# Minibinder variants against dGTP triphosphohydrolase

Target, dGTP triphosphohydrolase: MENLFFENPLSPAQLRQRREPRPDEDRDLRGPYFRDTTAVLHSSPFRRMKHKTQVFFAPKNDHICTRIEHVMHVSTIAATICRALNLDSDLAWAIGMGHDLGHTPFGHLGETILAKLRGVEGFRHEMYSLHVVDHLTNHGKGLNLTHAVRDGIVNHCGEKFEQAMEPDFSIKDLNAIVDRSEYPCTWEGTVVRMSDKIAYLGRDLEDALRLGVVDHTQVPASPARVLGSSNSEIIDTLVTDVIHTSNATGKIALSDPVYEAFLEMKEFNYRHIYRSKVLEDLHPGFERVLTTLYEYLSDLFASHGFDSEGYTAEANNLARGFSRYAATMADYYHTEPDPRANVVFDFIAGMSDDYALDSLNEIMVPQSYTVGFSKR

Starting binder, 64 residues in three helices: SEELWRLLGDPRERLLLEMIFKVIEAADEQNKKDKGGDPTEEAQREFQRRVDEAAEEFLEKVRQ

Predicted starting complex, target first:
Amino acid sequence: MENLFFENPLSPAQLRQRREPRPDEDRDLRGPYFRDTTAVLHSSPFRRMKHKTQVFFAPKNDHICTRIEHVMHVSTIAATICRALNLDSDLAWAIGMGHDLGHTPFGHLGETILAKLRGVEGFRHEMYSLHVVDHLTNHGKGLNLTHAVRDGIVNHCGEKFEQAMEPDFSIKDLNAIVDRSEYPCTWEGTVVRMSDKIAYLGRDLEDALRLGVVDHTQVPASPARVLGSSNSEIIDTLVTDVIHTSNATGKIALSDPVYEAFLEMKEFNYRHIYRSKVLEDLHPGFERVLTTLYEYLSDLFASHGFDSEGYTAEANNLARGFSRYAATMADYYHTEPDPRANVVFDFIAGMSDDYALDSLNEIMVPQSYTVGFSKR
Amino acid sequence: SEELWRLLGDPRERLLLEMIFKVIEAADEQNKKDKGGDPTEEAQREFQRRVDEAAEEFLEKVRQ
């Protein structure tokens, strides 16, 4: 059996194009995709991922997956598959490390809530991740990533989970993407998209078992016989199957029995984890937090705009922090042509979970220190 | 985690993972100093310096 060659027909010049040319890039022995990885690692959104929820809000439980751990799993899975298929693992690392930088506080519940508050139907976290890397970093200048990495980030998920995928080998206007019907323009981006699904399946189940959301006796036996029963076994089975099936078919694909088992386990996780009472009971509280913050800051911004002195009357850390953010980003918002650009949304979307909760407490709880009391 | 190390059979990628863990450690230390708020310019510059150090150490090890 000969190995199929997964070749990207788009040229290196097209794939490595940056919004701002880098004059010394051809002499850099590190390569363009390692440079993109380090740009992501330098960024404030990357630093904050350790303190953001992936699935389960459990800030004091070190054993529960955070968003940074998910990003690491996606990157390592994708790099492993890419190496086995003779694809560029450095590209896989860069896409994987950057693909989820647009995460909001409180995981997917937070994404849904903020989308509703903004009135943008079908909030697209992958489009927001592109927005973050292009505009919300480096004081509005962005990270200046290659086209191939930006393409992989914005196209890392879709409406459905396909058994087999191949790229759309075209250079797209990435900012014009309005729905989830697009595919990555590289094989490596397509591998990252498959790897994102692989990374969730076993880890979410393992965390649910640790937290008692799911009992071992509830786990369906049929897909467990195919995939395995531990996260390690599930990942090994899926990675091995993608490598083997992709070499056999010339697409990034799962075999029939593995795909069927994956879908069954995915449906189990959806029903018993993502739609669980434990997670759904958190929704009203998180909605109240984010709604209150959004309304408060929107009123302040309507009154003071980018005038930092206007915010001093509020005498709280949230208003001071927002006024600094608005001042720092003012040039970006003054020149951004999209009338829907929203400094309040962007500030809240960039918060850690703890900062959002502390901010709500600060503005909702009356504070009086007029008689001899001190904070400790 | 164990899963991350088990998947990476390539020595260069194991070194890359080591670099990234150093960056995550630096991020966690700086986030504790910031207490969850927006970082100061000084804190961000210090974090970026530590990322540069981790990347340089990685590149030095790969050349060997």
């Amino acid at each position: 059996m000969e190995n199929l060659f997964f070749e990207n027909p788009l040229s290196p010049a097209q794939l490595r194009q940056r919004r701002e040319p880098r004059p010394d890039e051809d002499r850099d022995l590190r390569g363009p995709y390692f440079r993109d990885t380090t740009a992501v690692l330098h960024s404030s959104p990357f630093r904050r991922m350790k303190h953001k929820t992936q699935v389960f809000f459990a800030p004091k439980n070190d054993h529960i997956c955070t968003r940074i751990e998910h990003v690491m799993h996606v990157s390592t899975i994708a790099a492993t598959i890419c190496r086995a298929l003779n694809l560029d693992s450095d590209l896989a690392w860069a896409i994987g490390m950057g693909h989820d930088l647009g995460h909001t506080p409180f995981g997917h519940l937070g994404e849904t809530i903020l989308a509703k508050l903004r009135g943008v139907e079908g909030f697209r976290h992958e489009m927001y991740s592109l927005h973050v890397v292009d505009h919300l970093t480096n004081h509005g200048k962005g990270l200046n990533l290659t086209h191939a990495v930006r393409d992989g980030i914005v196209n890392h998920c879709g409406e459905k989970f396909e058994q087999a995928m191949e790229p759309d080998f075209s250079i797209k206007d990435l900012n014009a993407i309005v729905d989830r019907s697009e595919y990555p323009c590289t094989w490596e981006g397509t591998v990252v998209r498959m790897s994102d699904k692989i990374a969730y399946l076993g880890r979410d189940l393992e965390d649910a078992l640790r937290l008692g959301v799911v009992d071992h006796t509830q786990v369906p036996a049929s897909p467990a016989r195919v995939l395995g029963s531990s996260n390690s076994e599930i990942i090994d089975t899926l990675v091995t199957d993608v490598i083997h099936t992709s070499n056999a078919t010339g697409k990034i694909a799962l075999s029939d029995p593995v795909y069927e088992a994956f879908l069954e386990m995915k449906e189990f996780n959806y029903r018993h984890i993502y739609r669980s009472k434990v997670l759904e009971d958190l929704h009203p509280g998180f909605e109240r937090v984010l709604t209150t913050l959004y309304e408060y800051l929107s009123d302040l911004f309507a009154s003071h705009g980018f005038d930092s002195e206007g915010y001093t009357a509020e005498a709280n850390n949230l208003a001071r922090g927002f006024s600094r953010y608005a001042a720092t980003m003012a040039d970006y918002y003054h020149t951004e042509p999209d009338p829907r650009a929203n400094v309040v949304f962007d500030f809240i979307a960039g918060m850690s979970d703890d900062y959002a909760l502390d901010s709500l407490n600060e503005i909702m709880v009356p504070q009086s220190y007029t008689v001899g009391f001190s904070k400790r | 985690s164990e899963e991350l190390w088990r998947l990476l059979g390539d020595p260069r990628e194991r070194l890359l993972l080591e670099m990234i863990f150093k960056v995550i450690e630096a991020a966690d230390e700086q986030n504790k100093k910031d207490k969850g708020g927006d970082p100061t310019e000084e804190a961000q510059r210090e974090f970026q310096r530590r990322v540069d150090e981790a990347a340089e150490e990685f590149l030095e090890k790969v050349r060997q």

The site is mostly helical. Binder helix 1 lies against target Met72, His73 and Thr76. Helix 2 covers a hydrophobic surface that includes target Phe34, Leu41 and Trp93, with Arg83 at its edge, while helix 3 meets target His42 and Arg47.

All structures and binding changes here are computed predictions, not experimental observations. Each round mutates the template, meaning the best design so far.

## Round 1: D38P

The D38P variant is predicted to bind more tightly than the starting template. In the binder loop before helix 3, Asp38 only grazes target Gly321. Pro38 rests against target Gly321, Phe347 and Tyr355 and makes a backbone hydrogen bond to Arg324. A nonpolar ring probably suits this aromatic patch better than a carboxylate does. Binder Asp28 also gains a hydrogen bond to target His51, and D38P joins the template.

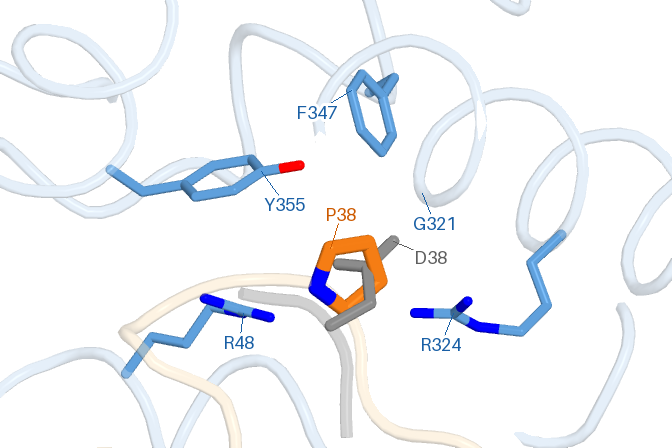
D38P with the old side chain in gray, the new one in orange, and target Arg48, Gly321, Arg324, Phe347 and Tyr355 in blue. Dashes in these pictures mark polar contacts in a single prediction; the description keeps to bonds found in a majority of the models.

## Round 2: E3L

Swapping in E3L is expected to leave an about equally good binder. In helix 1, Glu3 brushes target His73 and Ser232, whereas Leu3 lies against target Thr80, Asp236 and Val239. Binder Leu7 adds contact with target Thr76 and Ala79. The extra packing brings no evident benefit, and the template keeps Glu3.

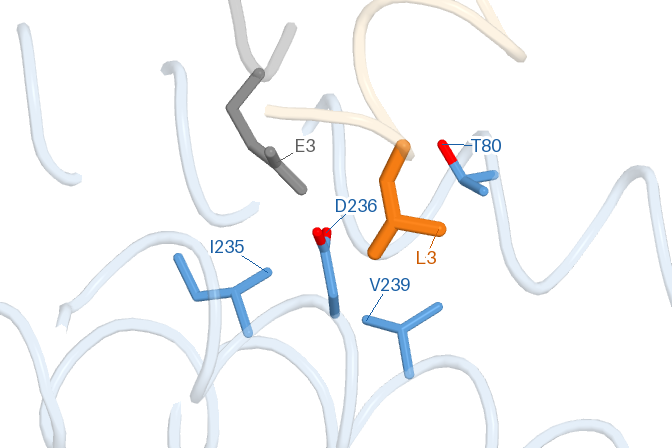
E3L with target Thr80, Ile235, Asp236 and Val239, the old binder overlaid on the new pose.

## Round 3: E13R

With E13R, the binder is predicted to hold the target more loosely. Glu13, in helix 2, forms a salt bridge with target Arg83 and a hydrogen bond to Ser89. Arg13 instead bonds to the backbone of target Ala79 and places its positive charge against Arg83. Repulsion between the arginines is a plausible cause, and the mutation is dropped.

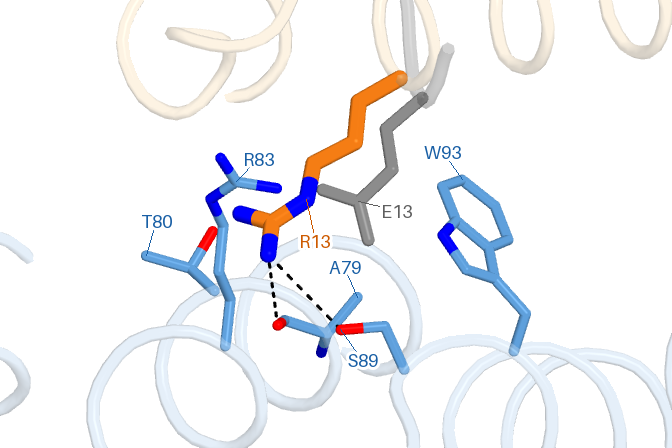
E13R with target Ala79, Thr80, Arg83, Ser89 and Trp93.

## Round 4: E3H/A27L

Should E3H/A27L be made, modelled recognition of the target continues much as before. Unlike the loosely engaged Glu3, His3 sits against target Ser232 and Ile235 and hydrogen-bonds to Asp236. In helix 2, Leu27 keeps alanine's contact with target Arg47 and adds Phe46 and Lys50. Losses may offset these gains, as binder Ile20, Ile24 and Asp28 part from target Leu41, Phe46 and His51, respectively. Neither mutation is kept.

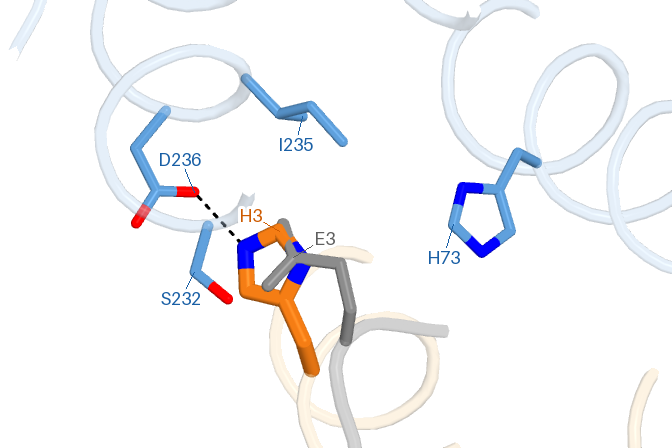
E3H with target His73, Ser232, Ile235 and Asp236.

## Round 5: I20R/F47E

The binder is modified through I20R/F47E, and its predicted affinity falls sharply. Ile20 in helix 2 nestles among target Leu41, Met72, Trp93 and Met97, and Phe47 in helix 3 leans on target His42 and Arg47. The variant cannot be placed reliably, so its contacts are unknown. Burying charge where nonpolar side chains sat is probably costly, though neither mutation can be blamed individually. The template stands.

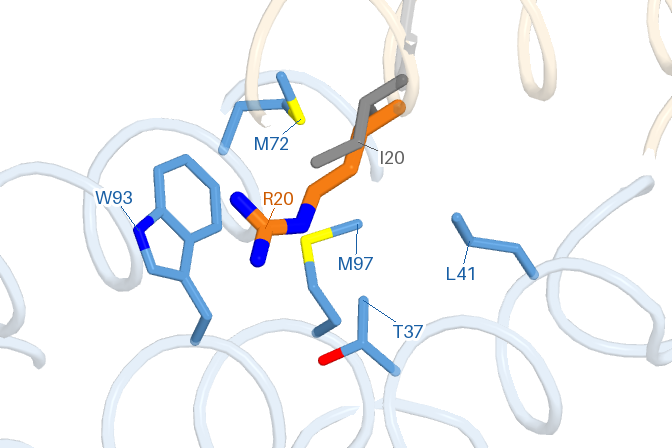
I20R with target Thr37, Leu41, Met72, Trp93 and Met97, the variant overlaid on the earlier design's pose.

## Round 6: P39Y

The P39Y variant is computed to be on par with the template. Binder loop residue Pro39 rests on target Arg47, while Tyr39 only skims Arg48 and Arg324. Binder Pro38 loses its bond to target Arg324, but binder Gln48 gains one to the backbone of target His42, which may compensate. Pro39 stays.

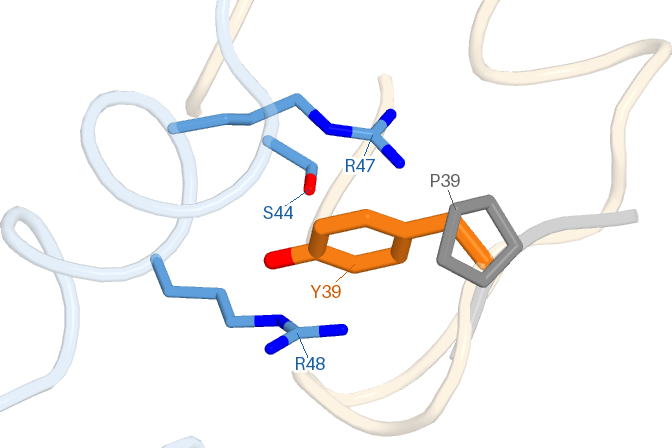
P39Y with target Ser44, Arg47 and Arg48.

## Round 7: D28T

Swapping in D28T leaves predicted binding about as strong. Asp28 in helix 2 hydrogen-bonds to target His51, whereas Thr28 gives up that bond and hardly reaches target Lys50. The bond seems to be worth little, as is common where water can replace a polar partner. The template keeps Asp28.

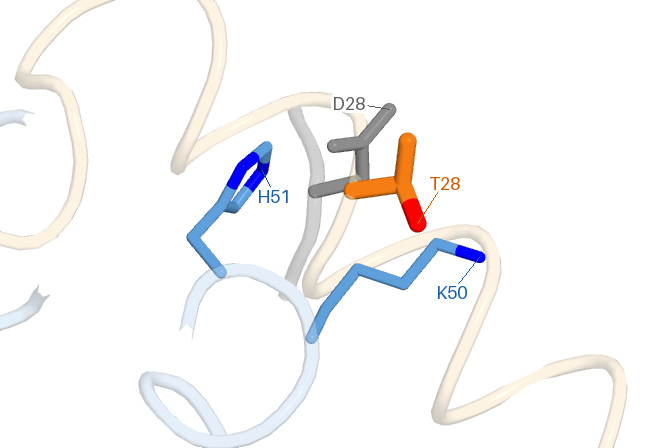
D28T with target Lys50 and His51.

## Round 8: L7I

With L7I, the binder is expected to bind much like the template. In the loop after helix 1, either residue touches target Ile235 and makes a backbone hydrogen bond to Thr80. Isoleucine adds packing against target Ile77 and Thr80, but the isomers appear interchangeable here, and Leu7 remains.

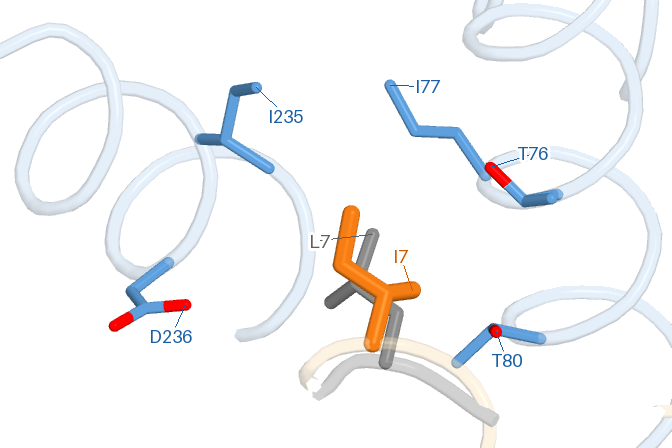
L7I with target Thr76, Ile77, Thr80, Ile235 and Asp236.

## Round 9: R6F

Should R6F be made, predicted recognition is essentially unaltered. Arg6 in helix 1 forms a salt bridge with target Asp236 and a hydrogen bond to Ser232. Phe6 retains only a glancing contact with that serine, which suggests these polar links add little net stability. The mutation is not carried forward.

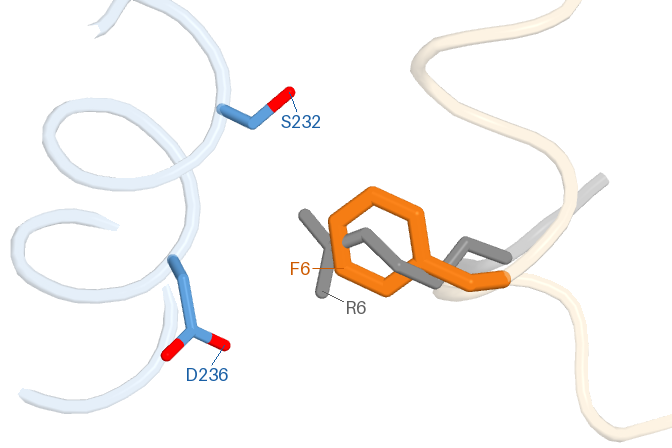
R6F with target Ser232 and Asp236.

## Round 10: F47Y

The binder takes on F47Y, and its computed affinity rises. Tyr47 preserves the contacts of Phe47 with target His42 and Arg47, and it also touches target Leu41 and hydrogen-bonds to its backbone. The added hydroxyl probably anchors a ring that already fits. Nearby, binder Gln48 gains a bond to the backbone of target His42. F47Y joins D38P in the template.

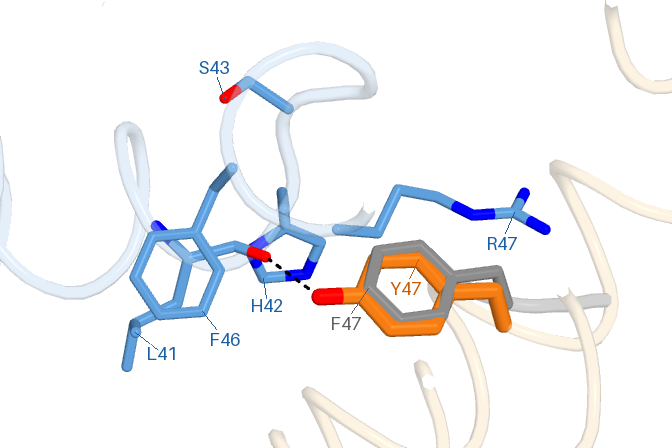
F47Y with target Leu41, His42, Ser43, Phe46 and Arg47.

## Round 11: P38Y/D52S

The P38Y/D52S variant is predicted to roughly match the template. Like proline, Tyr38 contacts target Gly321 and Phe347 and makes the backbone bond to Arg324, though it trades Tyr355 for Tyr325. In helix 3, Ser52 maintains aspartate's hydrogen bond to target His42. Each replacement seems to do its predecessor's job, and neither is kept.

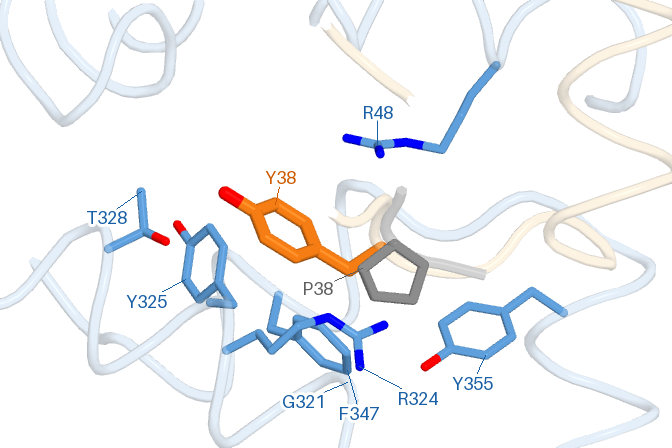
P38Y with target Arg48, Gly321, Arg324, Tyr325, Thr328, Phe347 and Tyr355.

## Round 12: L4Y/Y47W

Swapping in L4Y/Y47W is expected to give a weaker binder. In helix 1, Tyr4 meets target Met72, His73 and Thr76 just as leucine does. Trp47 loses tyrosine's hold on target Leu41 and bonds to the His42 backbone instead, while binder Pro39 and Gln44 lose contacts with target Arg47. The larger ring may unsettle this region, but a cost from L4Y cannot be excluded. Both are dropped.

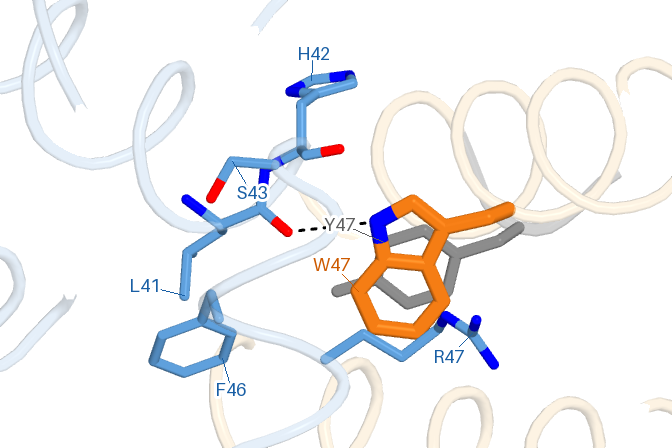
Y47W with target Leu41, His42, Ser43, Phe46 and Arg47.

## Round 13: E13N/Q44N

With E13N/Q44N, modelled binding is about the same as the template's. Asn13 exchanges glutamate's links to target Arg83 and Ser89 for a hydrogen bond to Trp93. In helix 3, the shorter Asn44 loses glutamine's bonds to target His42, Ser44 and Arg47. New contacts from binder Leu17 to target Trp93 and from binder Gln48 to target His42 may make up the difference. The template is unchanged.

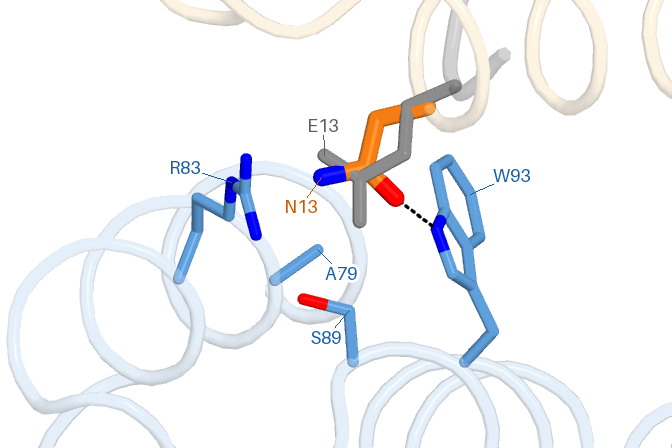
E13N with target Ala79, Arg83, Ser89 and Trp93.

## Round 14: E13N

Should E13N be made alone, predicted recognition stays about level. Asn13 again bonds to target Trp93 in place of Arg83 and Ser89, and binder Leu17 again reaches that tryptophan. The salt bridge thus looks replaceable, which supports repulsion as the problem in round 3. Comparison with round 13 also suggests that Q44N matters little. The template keeps Glu13.

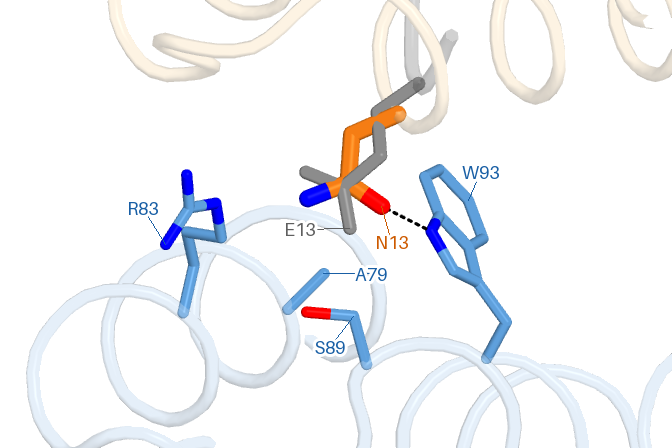
E13N beside target Ala79, Arg83, Ser89 and Trp93.

## Round 15: E13D/A43S

The binder is modified through E13D/A43S, and its predicted affinity rises. Asp13 retains glutamate's salt bridge with target Arg83 and bond to Ser89 while adding a hydrogen bond to Trp93. In helix 3, Ala43 has no lasting target contact, but Ser43 hydrogen-bonds to target Arg47. Binder Leu17 and Phe21 also settle against target Trp93 and Met72, respectively. Either mutation or both could be responsible, and the pair joins the template.

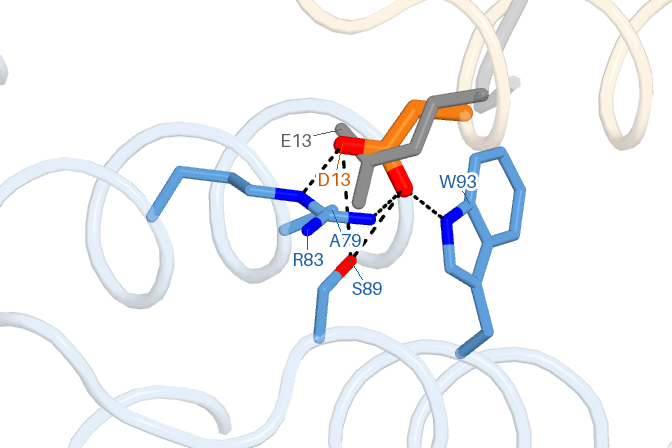
E13D with target Ala79, Arg83, Ser89 and Trp93.

## Round 16: M19Y

The M19Y variant is computed to bind about as well as the template. Met19 in helix 2 lies against target Phe34. Tyr19 keeps that contact, reaches target Leu41 and hydrogen-bonds to Thr38. The contacts do not explain why no gain follows, and Met19 stays.

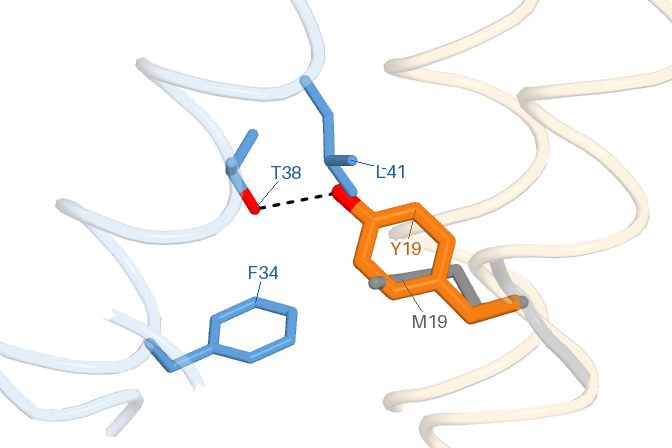
M19Y with target Phe34, Thr38 and Leu41.

## The best design

The top-ranked design carries E13D/D38P/A43S/F47Y and is predicted to bind far better than the start.

Final sequence: SEELWRLLGDPRDRLLLEMIFKVIEAADEQNKKDKGGPPTEESQREYQRRVDEAAEEFLEKVRQ

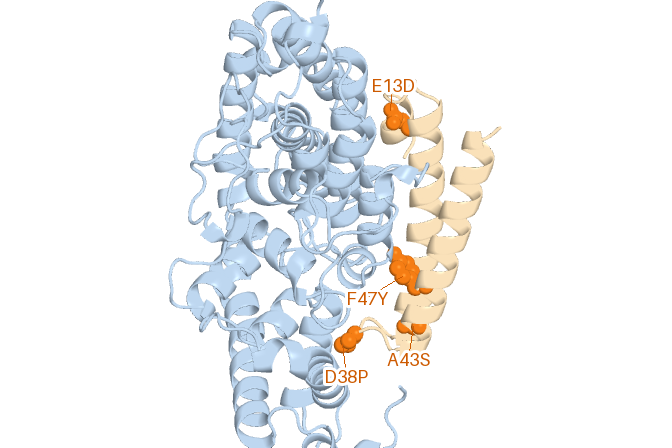
The whole final complex, with the target in pale blue, the binder in pale orange and the side chains that differ from the start as orange spheres.

## What this target wants

The predictions favor a nonpolar face on binder helix 2, with Leu16, Ile20 and Ile24 covering the surface around target Met72 and Trp93. At binder position 47 they favor tyrosine, which combines ring packing with a bond to the target Leu41 backbone. At binder position 38, proline suits the patch around target Phe347 better than aspartate, and tyrosine appears tolerable alongside D52S. Among polar residues, the preferred pairing is binder Asp13, facing target Arg83, Ser89 and Trp93, with binder Ser43, facing target Arg47.

The predictions disfavor a positive charge beside target Arg83, charges at binder positions 20 and 47 together, and the bulkier L4Y/Y47W pair. The substitutions tried at binder positions 3, 6, 7, 19, 28 and 39 make little difference, even when they add contacts.